Engineer: The site we want to cover on the chemotaxis protein CheX is awkward, because greasy side chains and acidic ones sit close together. A binder must bury the first without leaving the charges of the second unanswered. The starting point is an antibody Fv, numbered sequentially along each chain rather than by an antibody scheme.

Target, CheX: MTIDTSTMRQIISNVFDEMLGMPTAPLPDPCDDIVCERIVAAIRITGALDKQVVVEAPSQAAISIAETMFACSADELTEEEILDAVGEVVNMIGGNVKGMFEGDSKLSLPDVSEDNGPLNPPAGSEQAVTLVSGQPVLVWWQDLCAASV

Starting design: VH: EVQLVESGGGVVQPGRSLRLSCAASGFTFSDYSMHWVRQAPGKGLEWVAVIWYDGNNKYYADSVKGRFTISRDNSKSTLYLQMNNLRAEDTAVYYCAREQYPYTDSTYNQNGPLDYWGQGTLVTVSS VL: QSVLTQPPSVSAAPGQKVTISCSGSSSIFRLLSYSWYQQLPGTAPKLLIYDNNKRPSGIPDRFSGSKSGTSATLGITGLQTGDEADYYCGTNLNAKGVWVFGGGTKLTVL

The two are predicted to dock like this:
Amino acid sequence: MTIDTSTMRQIISNVFDEMLGMPTAPLPDPCDDIVCERIVAAIRITGALDKQVVVEAPSQAAISIAETMFACSADELTEEEILDAVGEVVNMIGGNVKGMFEGDSKLSLPDVSEDNGPLNPPAGSEQAVTLVSGQPVLVWWQDLCAASV
Amino acid sequence: EVQLVESGGGVVQPGRSLRLSCAASGFTFSDYSMHWVRQAPGKGLEWVAVIWYDGNNKYYADSVKGRFTISRDNSKSTLYLQMNNLRAEDTAVYYCAREQYPYTDSTYNQNGPLDYWGQGTLVTVSS
Amino acid sequence: QSVLTQPPSVSAAPGQKVTISCSGSSSIFRLLSYSWYQQLPGTAPKLLIYDNNKRPSGIPDRFSGSKSGTSATLGITGLQTGDEADYYCGTNLNAKGVWVFGGGTKLTVL
Repeated sequence: MTIDTSTMRQIISNVFDEMLGMPTAPLPDPCDDIVCERIVAAIRITGALDKQVVVEAPSQAAISIAETMFACSADELTEEEILDAVGEVVNMIGGNVKGMFEGDSKLSLPDVSEDNGPLNPPAGSEQAVTLVSGQPVLVWWQDLCAASV
Repeated sequence: EVQLVESGGGVVQPGRSLRLSCAASGFTFSDYSMHWVRQAPGKGLEWVAVIWYDGNNKYYADSVKGRFTISRDNSKSTLYLQMNNLRAEDTAVYYCAREQYPYTDSTYNQNGPLDYWGQGTLVTVSS
Repeated sequence: QSVLTQPPSVSAAPGQKVTISCSGSSSIFRLLSYSWYQQLPGTAPKLLIYDNNKRPSGIPDRFSGSKSGTSATLGITGLQTGDEADYYCGTNLNAKGVWVFGGGTKLTVL
């Protein structure tokens, strides 16, 4: 059971453009190393699927997502609300991934953290980068058991 | 050398309109997001509006939303601010400012600081 | 009211050092990078510090910046009479490009 990059880009676009009303655009070329303050949200899909899905959003993009979800200005938000908003994004993406495949699968709760190092998705993971409000949002995914040693 | 030159300021009565211009040179204007920032006499800096590099996304401070319109003409390297229904509270020096990173670099980074500013143009709204 | 709070004024003698603080009103400022602007009397603001602690080309190293939590600090050493100015902190809040600035700090060199 695989998810190709074009399918993931459709899911990302559906979540941001269709569900949140936030414009997306494709990133034309792979980027070199990017270092920025980011919010990282991870979700697991277990059962018939056995996958991890991770969203990495620059802090400024995460704030814009939270502004949209909570219908308030950045200066009215708390850090917790911003982290929760990115958690909801990965939950929506995970739900769309789960809905593509037959069989019983369960979503975990999102695990949300901050990171300021270089982008470094695990070896063997698949990834898609999409511009959300002009900033690069990375989604990567991998098989849970295959990543363990 | 990067230069930003504002014009169009003056004295106007409340309720009237004024259009500011900012002529840009020394960089590829169409690659950069541009801002208006104002400063009332003896007061601090207040952000007014932003327009993205391609002119398709525009955002405003709550204090001016619905009254001011930011725009750009990339073929003329010129930024504009249309100010309608002016109030006494709009009296300020208006600066145009460039956001540091061009679009081609910013697709891999967050938005940058305001690295170049014009010298400003004074708008006075009084009876 | 500004969501970034700065002291209204600071002063020190030539050759001394001074710091200017900038405090964010909410926890979101932990996630953001600060910049600092110098406004000499009768002139436009000029970028002094970006990304919390980086200097643009042409800014002398006696200007420095740091961030801790929701607060940023501008440091100026070897004060000169020409440093007498207003200093503003600011940050870009979101992907849209919305900005906020501190209320400003007047530096007097006595």

What are your answers based on?

Analyst: On computation alone. The structures are modelled, and each verdict on binding comes from a predicted score for the interface, not from an experiment. The starting design is the first running best.

Engineer: Take heavy-chain Y108→F together with light-chain I28→L. What do those positions do?

Analyst: Heavy-chain Y108, in CDR-H3, lies against target L27, C31 and I34. Light-chain I28, in CDR-L1, covers target A74 and I82. The variant scores about level with the running best, which stays. F108 now rests on target P136 alone, while L28 keeps both its partners and adds I63. Both mutations keep the side chains greasy, which probably explains the small effect.

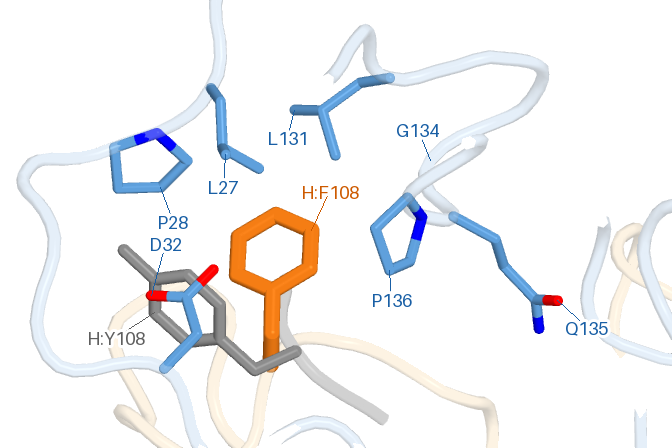
Heavy-chain Y108→F near target L27, P28 and P136, with the old side chain in gray, the new one in orange and target residues in blue. Each close-up shows one of several predicted models, with close polar atoms joined by dashes; the text follows the consensus of the predictions, so the two can differ.

Engineer: What about a polar residue there: heavy-chain Y108→N, with light-chain R30→M and A95→G?

Analyst: Y108 has the contacts just described. Light-chain R30 forms salt bridges with target E79 and E114. Light-chain A95, in CDR-L3, bonds through its backbone to target Q60 and S64 and touches Q135. This variant scores far below the running best. The model finds no placement it trusts, so there are no new contacts to read. Methionine has no charge to offer the two glutamates, which is a likely part of the loss, but three mutations arrive together and none can be singled out.

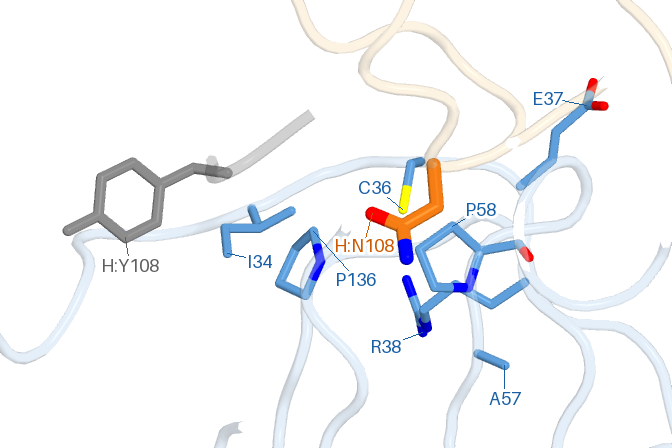
Heavy-chain Y108→N, with the variant laid onto the earlier design's pose, near target I34, C36, P58 and P136.

Engineer: Next, heavy-chain N111→A and light-chain S27→N.

Analyst: Heavy-chain N111 hydrogen-bonds to target Q60 through its backbone, and the side chain of light-chain S27 does so to the backbone of target E79. Again the score is far below the running best, with no dependable pose. The contacts don't explain this well: alanine still has a backbone, and asparagine can still hydrogen-bond.

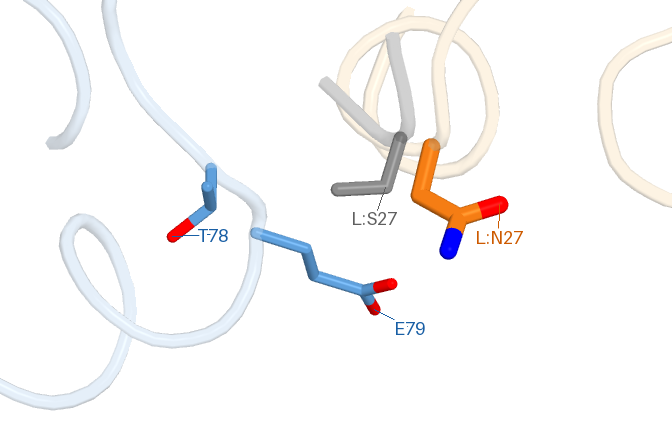
Light-chain S27→N beside target T78 and E79.

Engineer: Now light-chain S26→Y with N94→L.

Analyst: S26 only grazes target L77. N94 does more, packing against target I63 and E67 and hydrogen-bonding to E67. The pair scores far below the running best, and its binding pose is unresolved. Leucine cannot hydrogen-bond to E67 through its side chain, a plausible cost, though the new tyrosine may matter too.

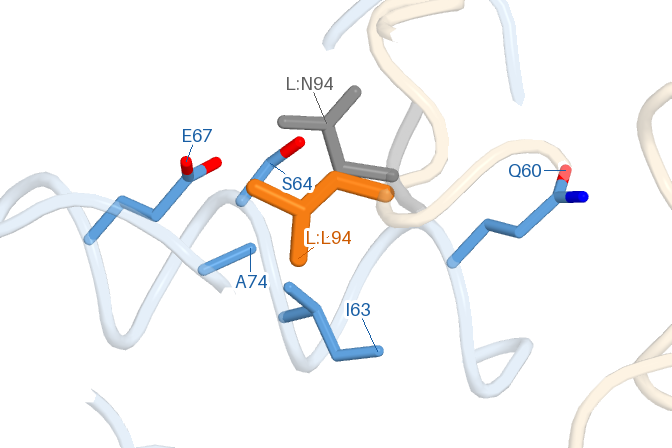
Light-chain N94→L, with the variant laid onto the earlier design's pose, near target I63, S64 and E67.

Engineer: And heavy-chain Y108→P, light-chain S26→T and L31→Y?

Analyst: Y108 and S26 have the contacts already given. Light-chain L31 packs against target E79, I82 and E114, and its backbone bonds to S59. This one, too, scores far below the running best, without a reliable pose. Proline gives up the aromatic ring that covers the greasy loop, which may contribute, but the trial cannot separate the three.

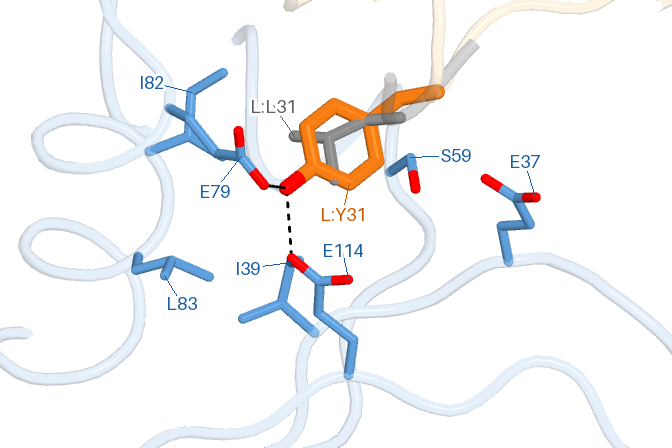
Light-chain L31→Y near target S59, E79, I82 and E114.

Engineer: Try light-chain S27→Y and L93→V.

Analyst: S27 holds the backbone of target E79, and L93 sits on target A74. The variant scores above the running best and replaces it. Y27 now packs on target T78, E79, I82 and E114 and hydrogen-bonds to E114, while V93 keeps A74. There is a price: light-chain R30 loses its salt bridge to E79, and heavy-chain N111 its bond to Q60. The likely gain is the larger surface tyrosine covers, though L93→V may share the credit.

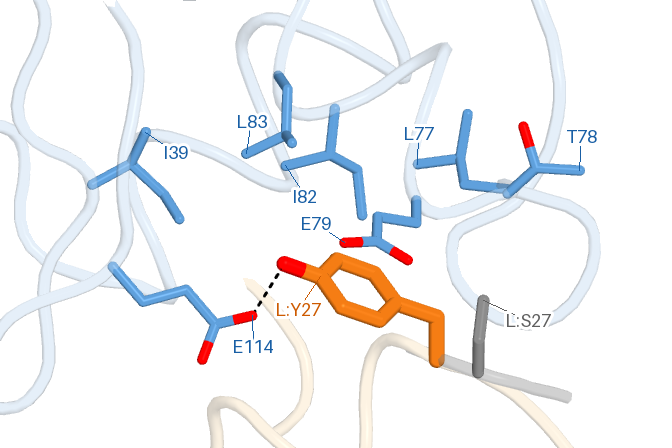
Light-chain S27→Y near target T78, E79, I82 and E114.

Engineer: With that as the base, what do heavy-chain Y108→K and light-chain R30→E do?

Analyst: Y108 now packs on target L27, I34 and P136, and R30 keeps a salt bridge to E114. The variant scores far below the running best, and no pose can be trusted. R30→E sets a negative charge facing a negative glutamate, so repulsion is a reasonable inference. Lysine's share remains unknown.

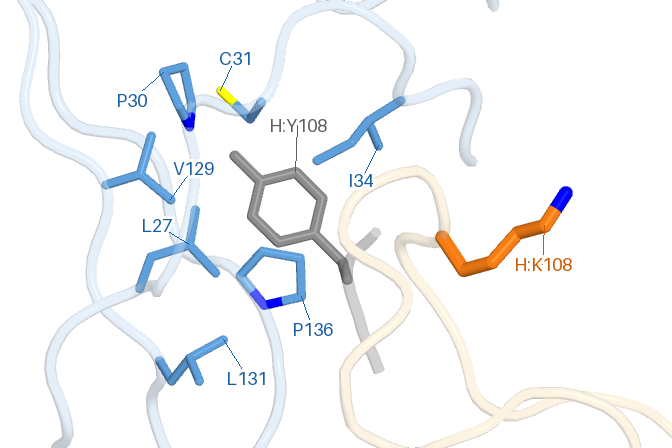
Heavy-chain Y108→K, with the variant laid onto the earlier design's pose, near target L27, C31, I34 and P136.

Engineer: Then heavy-chain Y108→G, with light-chain Y27→S restoring the original serine.

Analyst: Y108 has the same three partners, and Y27 has the four contacts and the hydrogen bond it brought. The score falls far below the running best, again with no firm pose. Glycine has no side chain with which to cover the greasy patch, which is probably costly, but the loss of Y27 is mixed in.

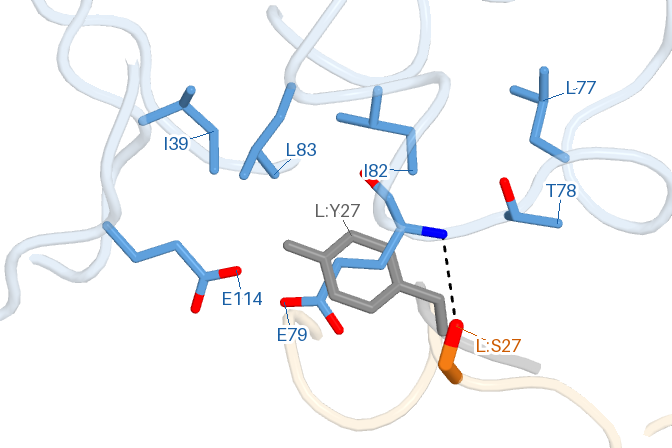
Light-chain Y27→S near target T78, E79, I82 and E114.

Engineer: Consider light-chain N92→T and W99→F.

Analyst: N92 bonds to target Q60 through its backbone, and W99 has no steady contact with the target. Together they score above the running best, so this variant is carried forward. T92 keeps the backbone bond and now packs on Q60 as well. F99 still touches nothing steadily. Heavy-chain Q110 and N111 also regain contact with Q60, while light-chain L32 loses it. Threonine's methyl group may suit this contact, but W99→F is not ruled out as a contributor.

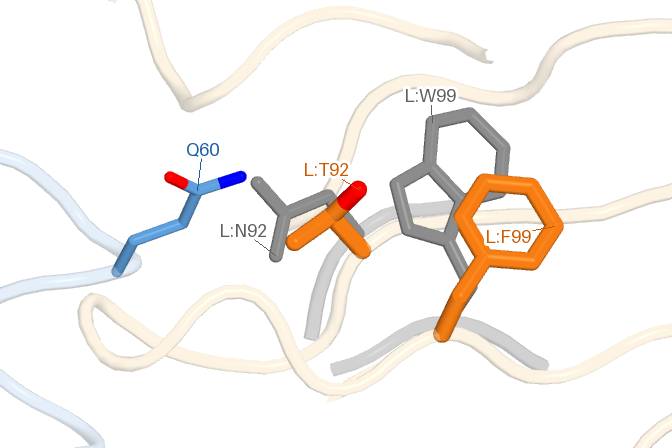
Light-chain N92→T and W99→F, with target Q60.

Engineer: Does lysine fare differently on this base? Heavy-chain Y108→K, now with light-chain K96→F.

Analyst: Y108 here touches target P136, and K96 just brushes S64 and E67. The variant scores far below the running best, and the model cannot place it confidently. A charged lysine is a poor match for a greasy proline, a likely factor in a result that K96→F also shares.

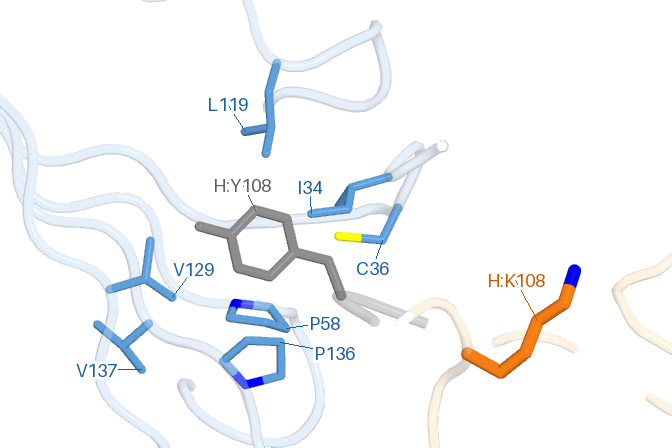
Heavy-chain Y108→K, with the variant laid onto the earlier design's pose, near target I34, P58, L119 and P136.

Engineer: Light-chain N94→L again, this time with A95→T?

Analyst: N94 packs on and hydrogen-bonds to target E67. A95 still has its backbone bonds to Q60 and S64 and its contact with Q135. The outcome is far below the running best, with no settled pose. As before, leucine cannot replace the hydrogen bond to E67. The bulkier threonine is an equally open suspect.

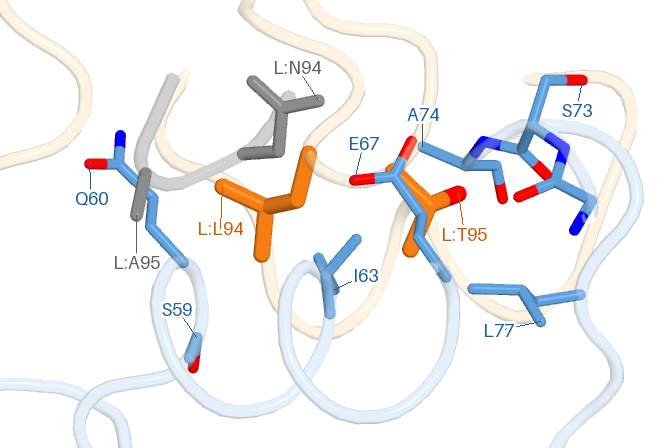
Light-chain N94→L and A95→T, with the variant laid onto the earlier design's pose, near target Q60, I63 and E67.

Engineer: Next, heavy-chain Y108→L with light-chain Y27→K and I28→N.

Analyst: Y108 touches target P136, Y27 has its contacts around E79 and E114, and I28 packs on I63 and A74. The variant scores far below the running best, although this time a pose can be read. L108 reaches target L27, C31 and P136, K27 holds nothing steadily, and N28 bonds to the backbone of A74 and packs on I82. Light-chain R30 even regains its salt bridge to E79. The contacts alone don't account for so large a drop; a polar asparagine in a greasy spot is one possible reason.

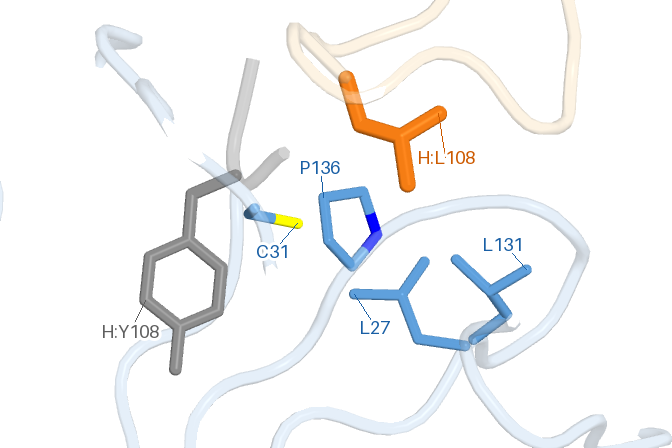
Heavy-chain Y108→L, with the old binder laid onto the new pose, near target L27, C31, L131 and P136.

Engineer: What of heavy-chain D105→R and N109→T, with light-chain Y27→S?

Analyst: D105 has no steady contact, N109 only skims target V35, C36 and Q135, and Y27 has the contacts listed earlier. This variant scores above the running best and takes its place. R105 comes close to target D29 and P30 without settling, T109 hydrogen-bonds to the backbone of V35, and S27 returns to the backbone of E79. Nearby, heavy-chain S106 pairs with D32 backbone to backbone, T107 packs on V35, and Y108 regains L27. Exchanging a negative charge for a positive one beside an acidic loop probably helps, but the three mutations are not separated.

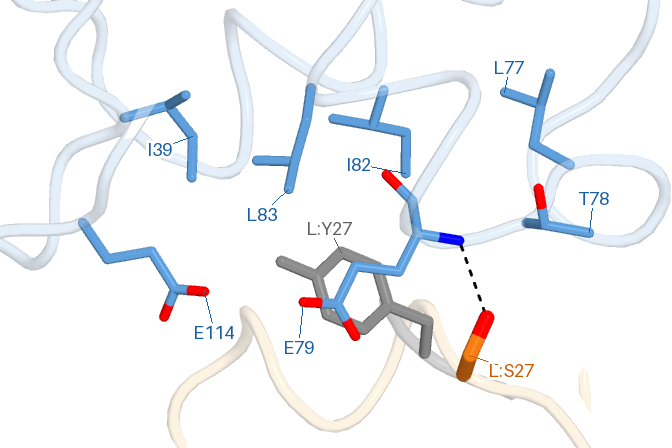
Light-chain Y27→S near target T78, E79, I82 and E114.

Engineer: On that base, heavy-chain Y108→F returns, with light-chain A95→S.

Analyst: Y108 is busier now. It packs on target L27, P28, C31 and P136, its side chain bonds to the backbone of D29, and its own backbone pairs with D33 and V35. A95 is as before. The variant scores below the running best, a plain loss rather than a collapse. F108 shifts to target C36, P58, L119 and P136, and heavy-chain T109 loses its bond to V35. S95 keeps the backbone bonds and adds one to S64. Phenylalanine has no hydroxyl to hold D29, which fits both this loss and the earlier level result, when Y108 made no such bond.

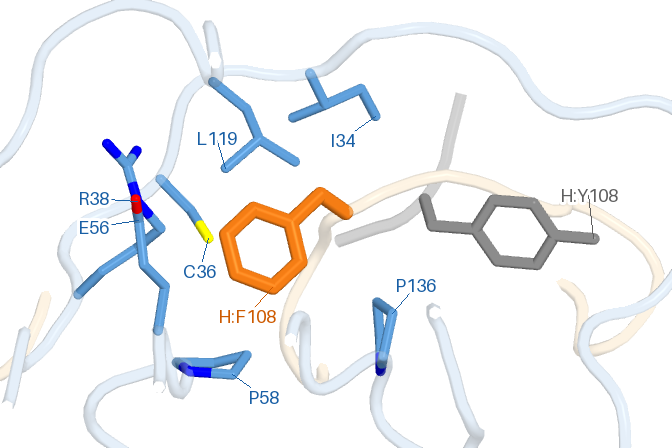
Heavy-chain Y108→F near target C36, P58, L119 and P136.

Engineer: So which design finishes on top?

Analyst: The one with heavy-chain D105→R and N109→T and light-chain N92→T, L93→V and W99→F. Light-chain position 27 is serine again, as at the start. It scores far above the starting design, and its modelled interface is confident.

Final design: VH: EVQLVESGGGVVQPGRSLRLSCAASGFTFSDYSMHWVRQAPGKGLEWVAVIWYDGNNKYYADSVKGRFTISRDNSKSTLYLQMNNLRAEDTAVYYCAREQYPYTRSTYTQNGPLDYWGQGTLVTVSS VL: QSVLTQPPSVSAAPGQKVTISCSGSSSIFRLLSYSWYQQLPGTAPKLLIYDNNKRPSGIPDRFSGSKSGTSATLGITGLQTGDEADYYCGTTVNAKGVFVFGGGTKLTVL

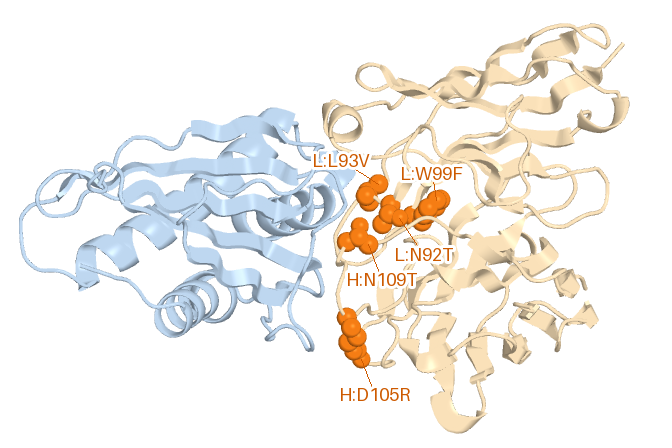
The whole final complex, with the target in pale blue, the binder in pale orange and the side chains that differ from the start as orange spheres.

Engineer: What does this target want from a binder?

Analyst: The predictions favor an aromatic residue at heavy-chain 108, over the greasy loop around target L27 and P136. Tyrosine is the safest choice, since its hydroxyl can also hold D29. Asparagine, proline, lysine, glycine and leucine all appear in variants that score far below, though always with companions.

Beside it, the acidic loop seems to favor arginine at heavy-chain 105 and a small hydrogen-bonding threonine at 109, on the evidence of one combined trial.

On the light chain, R30 should stay positive to answer target E79 and E114, and N94 should stay polar for E67. Position 95 is best left as alanine: glycine, threonine and serine all come with lower scores, never alone. Position 28 accepts isoleucine or leucine, while asparagine there is suspect. Threonine at 92 and valine at 93 look favorable, each with a partner that blurs the credit.

Position 27 depends on its surroundings. Both tyrosine and serine occur in variants that improve the score, so neither is a rule.

What to avoid, then, is negative charge facing the glutamates, polar or charged side chains on the greasy patches, and the loss of a hydrogen bond that nothing replaces. Whether any of these designs really binds is still unknown.